An antibody approaching this site on a DUF3997 domain-containing protein from the PVC group of bacteria faces a mixed chemical problem. A short stretch of helix and loop sets acidic side chains beside a lysine, a tyrosine and a proline, so opposite charges, polar groups and rings must all be accommodated in little space.

The target sequence is: MFRYQTLLMMLSCLLIAGCGFVHDEVITGAYRLIAVDMDEQMGICYDLSDGSAAGRINETVFAYGFNNRYVVAKQHPNDDRSITYYYYLDMTKDSKYADPSDSVTGPLNEGNFALASRKLSLPTFSRILKHLQ

The starting antibody Fv is: VH: EVQLQESGPSLVKPSQTLSLTCSVTGDSVTRSIWSWIRKFPGNKLEYMGYISFGGSTYYHPSLKSRISITRDTSKNQYYLQLNSVTTEDTATYYCARKSLSYWGQGTSVTVSS VL: DIVLTQSPATLSVTPGDSVSLSCRASQSVLSHLHWYQQKSHESPRLLIKYATELVSGIPSRFSGSGSGTDFTLSINSVETEDFGMYFCQQDFSAIPTFGGGTKLEIK

All structures and outcomes here come from computation, not measurement. Heavy- and light-chain residues carry H: and L:, target residues have no prefix, and numbering runs sequentially along each chain. Each step modifies the working design, the best so far.

H:S99, in CDR-H3, rests against the target's D99 and hydrogen-bonds to S101. Does H:S99Y compromise predicted recognition? Yes, severely, and the swap is dropped. The variant has no reliable modelled pose, but a tyrosine ring is plausibly too large for the space that serine occupies.

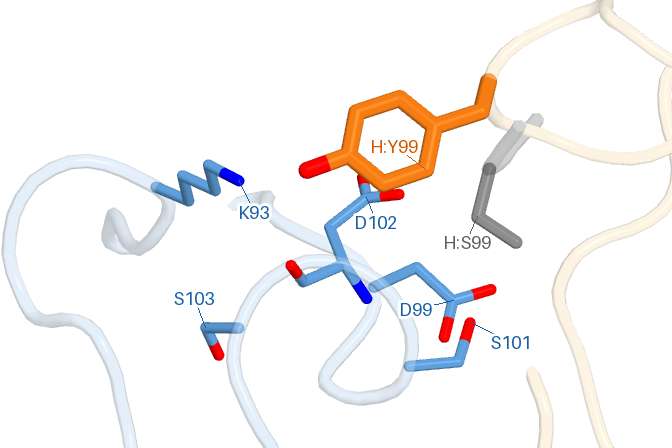
H:S99Y is overlaid on the earlier pose near D99, S101 and D102, with the old side chain gray, the new one orange and target residues blue. The close-ups each come from a single predicted structure, whose polar contacts are dashed; the discussion ignores those that don't recur across predictions.

In CDR-L3, L:D91 lies near the like-charged D102, L:F92 packs against S95, and L:S93 grazes Y97. Does L:D91S + L:F92L + L:S93G impair predicted binding? No, it improves binding in the model and becomes the working design. All three new residues touch the target only lightly, at S95 or Y97. Relief of repulsion from D102 is a likely reason, though no swap is tested alone.

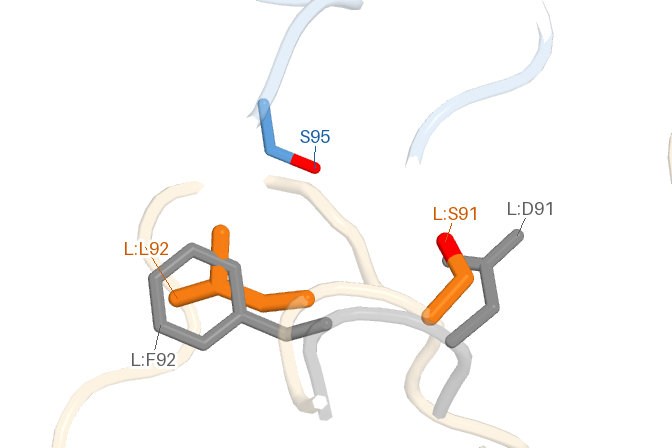
L:F92L and L:D91S are shown with the target's S95.

In CDR-H1, H:V29 has no steady target contact, while H:I33 leans on D99. Is H:V29I + H:I33D predicted to bind worse than the working design? Yes, far worse, and it is discarded. No dependable pose emerges. An aspartate facing D99 may be repelled, although the other swap could contribute.

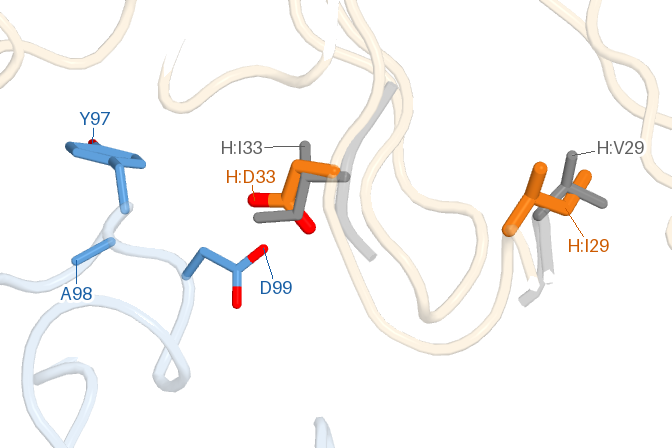
H:I33D and H:V29I are overlaid on the earlier pose with Y97, A98 and D99.

H:I33 and H:S99 both pack against D99, and L:G93 brushes Y97. What is the impact of H:I33Y + H:S99D + L:G93P on predicted binding strength? It falls sharply, so none is kept. The complex cannot be modelled with confidence. Bulk and negative charge near D99 are both suspects, as is a proline stiffening CDR-L3.

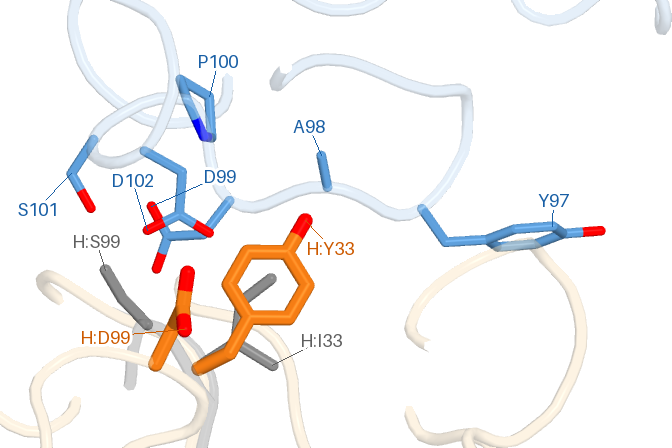
H:I33Y and H:S99D are overlaid on the earlier pose along Y97 to D102.

H:Y58, in CDR-H2, lies against Y97. L:Y50, in CDR-L2, packs against K93 and D102 and hydrogen-bonds to the latter. Does H:Y58I + L:Y50Q compromise modelled recognition? Yes, badly, and the pair is rejected. There is no trustworthy pose to inspect, but removing two aromatic rings probably costs packing on both sides of the site.

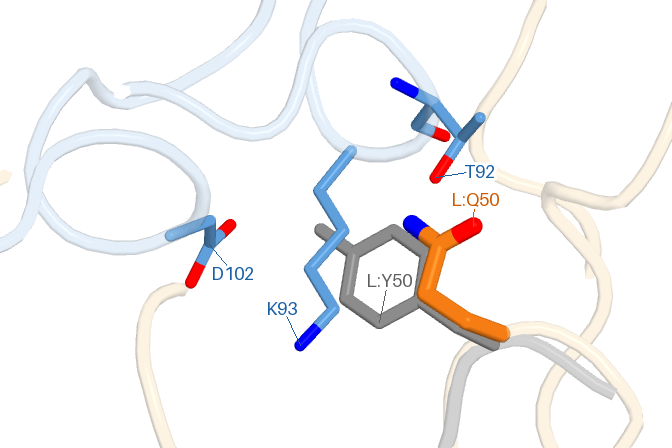
L:Y50Q is overlaid on the earlier pose beside T92, K93 and D102.

H:I33 contacts D99, and L:A94, in CDR-L3, contacts Y97. Does H:I33Y + L:A94W impair computed binding? Yes, greatly, and the working design stands. H:Y33 spreads across A98, D99 and P100, with a backbone hydrogen bond to D99, while L:W94 packs against Y97. The pose shifts, suggesting that the larger rings fit only by displacing the antibody.

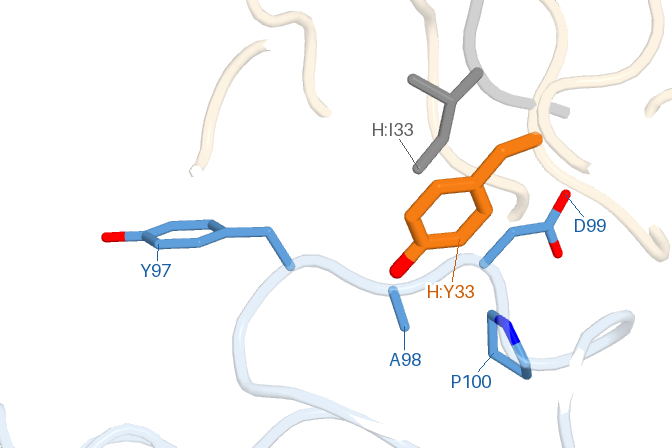
H:I33Y is shown with Y97, A98, D99 and P100.

H:I33 offers D99 a purely hydrocarbon side chain. Is H:I33S worse at binding in the prediction? No, it is better, and it is carried forward. Serine hydrogen-bonds to D99 through both backbone and side chain. A small hydroxyl group seems to suit the carboxylate well enough to outweigh losses elsewhere: H:S99 stops packing against D99, and L:Y50 loses its packing and hydrogen bond with D102.

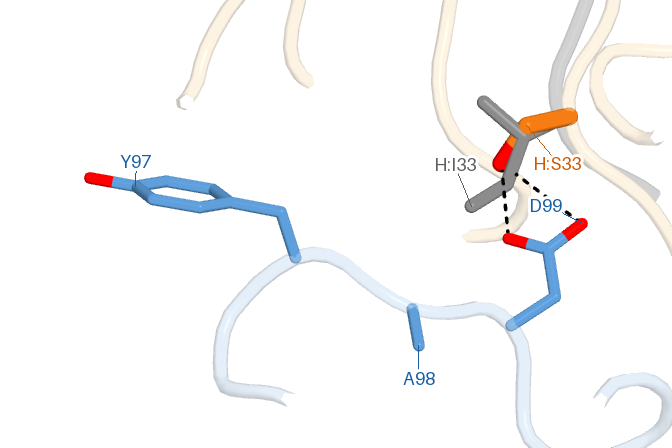
H:I33S is shown with Y97, A98 and D99.

L:E53, in CDR-L2, forms a salt bridge with K93, and L:L92 skims S95 and Y97. How does L:E53Q + L:L92S affect predicted binding strength? It drops steeply, and both swaps are abandoned. Glutamine keeps a hydrogen bond to K93 but has no charge, and L:S92 only grazes Y97. H:S99 gains contacts with D99 and S101, to no avail. The lost charge pair is the likeliest cause, though it is not isolated.

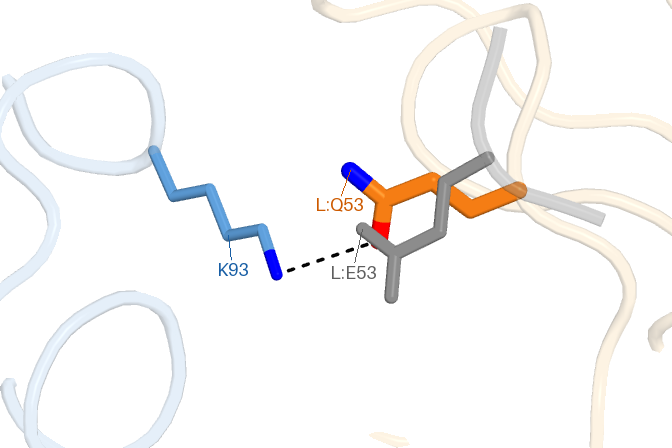
L:E53Q is shown with the target's K93.

H:K98, in CDR-H3, hydrogen-bonds to the backbone of Y97. Does H:K98R compromise predicted recognition? Yes, severely, so lysine stays. The model settles on no convincing pose. Since the charge is preserved, the likely problem is shape, with arginine's broad guanidinium group failing to fit where lysine's compact tip does.

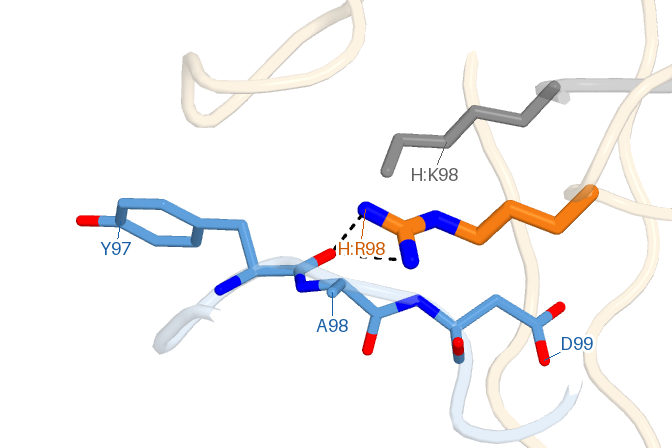
H:K98R is shown with Y97, A98 and D99.

H:S33 hydrogen-bonds to D99, and H:K98 to the Y97 backbone. Does H:S33D + H:K98R impair modelled binding? Yes, heavily, and it is set aside. The pose is again uncertain. Arginine alone already does this much harm, so the result shows only that aspartate fails to rescue it.

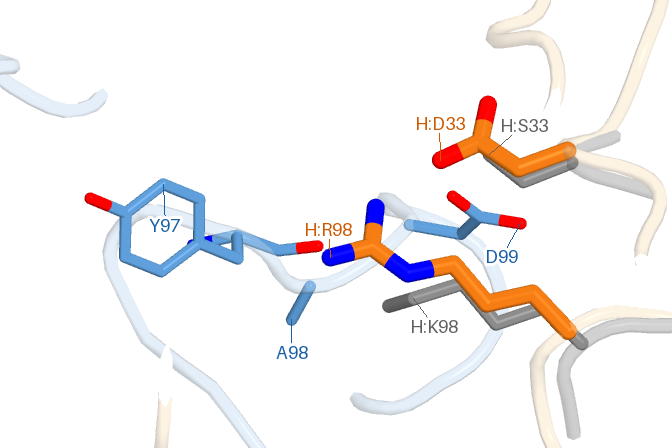
H:K98R and H:S33D are overlaid on the earlier pose with Y97, A98 and D99.

H:S33 holds D99 by two hydrogen bonds, while L:L92 sits lightly on S95 and Y97. Is H:S33A + L:L92I expected to bind worse than the working design? Yes, it is worse and is not kept. Alanine makes only faint contact with D99, and isoleucine touches much what leucine does. That points to the lost hydrogen bonds, without clearing the light-chain swap.

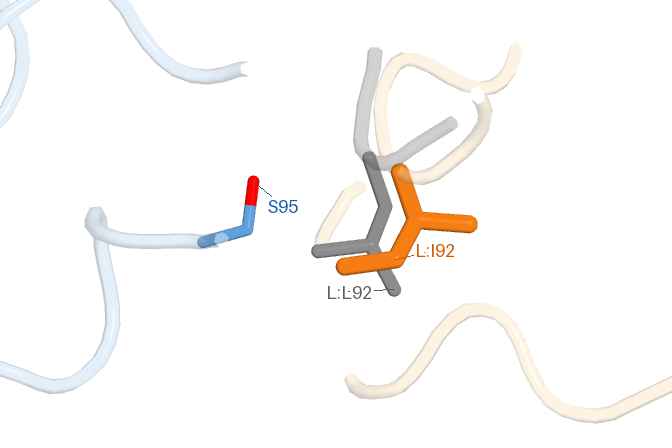
L:L92I is shown with S95, the earlier binder laid onto the new pose.

The same two residues, H:S33 bonded to D99 and L:L92 grazing S95 and Y97, can also be enlarged. What does H:S33R + L:L92Y do to predicted binding strength? It decreases greatly, and the pair is discarded. Arginine packs against D99 without forming a salt bridge, and tyrosine packs against S95. The pose moves, pulling H:F53 off D99 and P100 and H:Y58 off Y97. Bulk appears to outweigh any benefit of opposite charge.

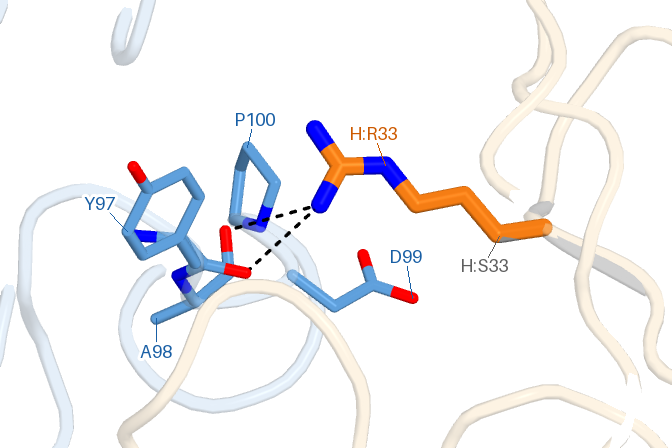
H:S33R is shown with Y97 to P100, the earlier binder laid onto the new pose.

L:Y50 now packs against K93 alone. Does L:Y50F compromise predicted recognition? No, recognition is about the same, and the working design keeps its tyrosine. Phenylalanine packs against K93 and D102, while L:H32, in CDR-L1, loses a hydrogen bond to the D94 backbone. The ring appears to matter more than its hydroxyl.

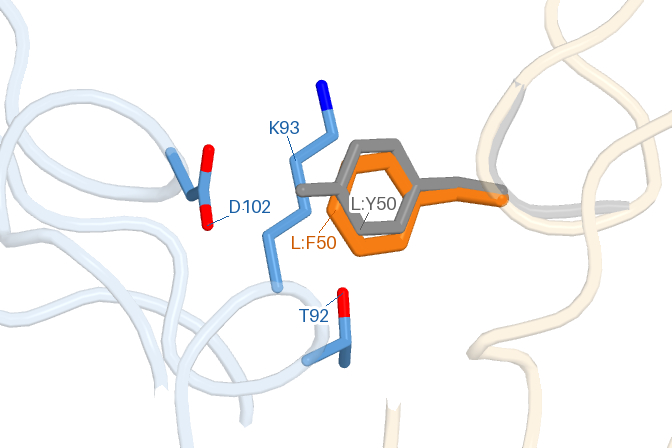
L:Y50F is shown with T92, K93 and D102, the earlier binder laid onto the new pose.

With L:Y50 against K93 and L:G93 just reaching Y97, does L:Y50W + L:G93L impair computed binding? Yes, by a wide margin, so neither is retained. Tryptophan packs against K93 and D102, and leucine still only brushes Y97. These contacts do not explain the loss, though the larger ring or the removal of glycine's flexibility might.

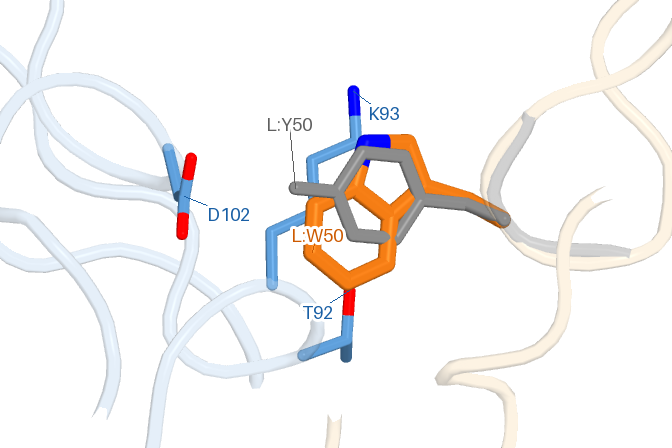
L:Y50W is shown with T92, K93 and D102, the earlier binder laid onto the new pose.

H:F53, in CDR-H2, covers D99 and P100, and L:A94 packs against Y97. Is H:F53L + L:A94E predicted to bind worse? No, it binds better in the model and becomes the working design. Leucine makes only slight contact with D99 and P100, whereas glutamate keeps the packing against Y97 and adds a hydrogen bond. A carboxylate suits a tyrosine hydroxyl and may explain the gain, but the two swaps share the credit.

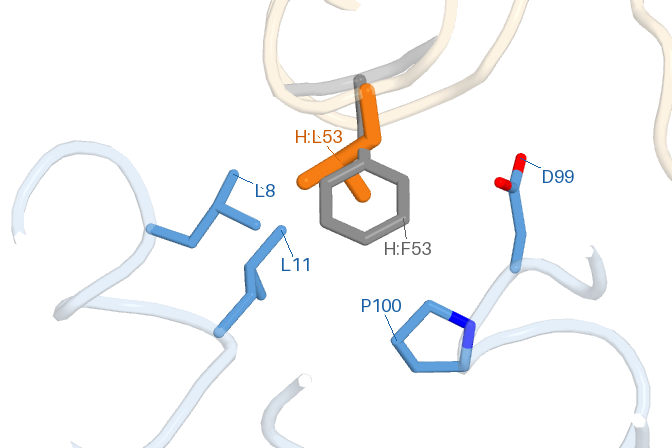
H:F53L is shown with the target's L8, L11, D99 and P100, the earlier binder laid onto the new pose.

L:Y50 still lays its ring against K93. What is the impact of L:Y50D on predicted binding strength? It decreases, and tyrosine stays. Aspartate hardly reaches K93, the like-charged L:K49 ends up near that lysine, and L:H32 loses a hydrogen bond to the T92 backbone. A short acid seems a poor substitute for a ring along lysine's hydrocarbon stem.

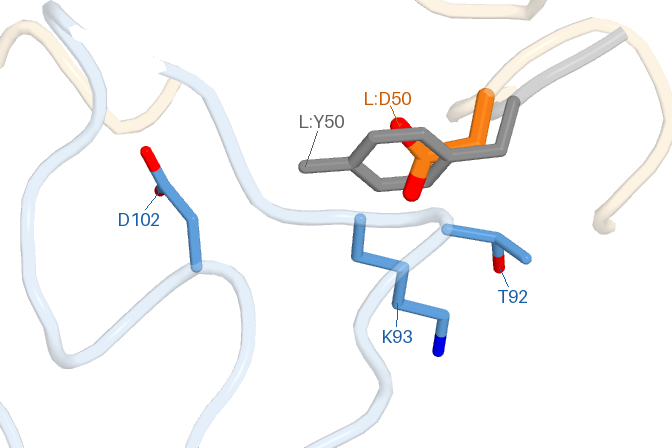
L:Y50D is shown with T92, K93 and D102.

H:R31, in CDR-H1, makes no consistent contact with the target. Does H:R31Y compromise modelled recognition? No, recognition is essentially unaffected, and the swap is not adopted. Tyrosine packs against the target's L7, a contact outside the main site that apparently adds little.

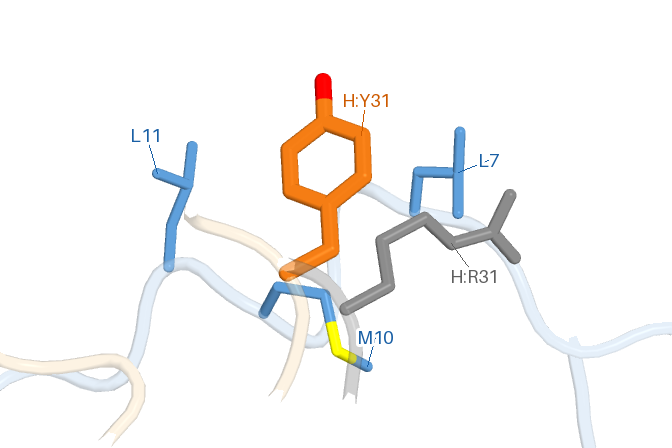
H:R31Y is shown with the target's L7, M10 and L11.

The best design overall carries H:I33S + H:F53L + L:D91S + L:F92L + L:S93G + L:A94E. Its interface is modelled with confidence, and it is predicted to bind far better than the starting antibody.

Its sequence is: VH: EVQLQESGPSLVKPSQTLSLTCSVTGDSVTRSSWSWIRKFPGNKLEYMGYISLGGSTYYHPSLKSRISITRDTSKNQYYLQLNSVTTEDTATYYCARKSLSYWGQGTSVTVSS VL: DIVLTQSPATLSVTPGDSVSLSCRASQSVLSHLHWYQQKSHESPRLLIKYATELVSGIPSRFSGSGSGTDFTLSINSVETEDFGMYFCQQSLGEIPTFGGGTKLEIK

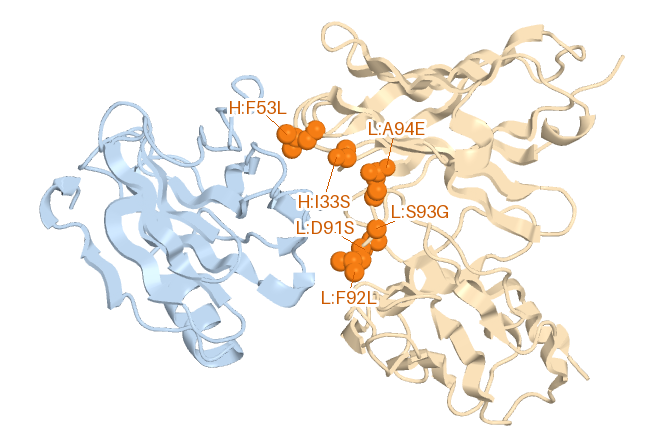
The final complex is shown with the target pale blue, the binder pale orange and the side chains that differ from the start as orange spheres.

For this target, the predictions favor close-fitting partners for K93, Y97 and D99. K93 is best served by an acid at L:53 and a tyrosine or phenylalanine ring at L:50, with L:H32 packing alongside and hydrogen-bonding to the T92 and D94 backbones. Y97 takes a ring at H:58, a lysine at H:98 for its backbone, and a glutamate at L:94 that both packs and hydrogen-bonds. D99 and S101 suit small hydroxyl donors, the serines at H:33 and H:99. The preferences at H:58, L:53 and L:94 are less certain because they rest on combined swaps.

The predictions argue against tyrosine at H:99, arginine at H:98 and aspartate at L:50. More tentatively, they discourage bulky residues at H:33 and acids at H:33, H:99 or L:91, where they would face the target's own aspartates.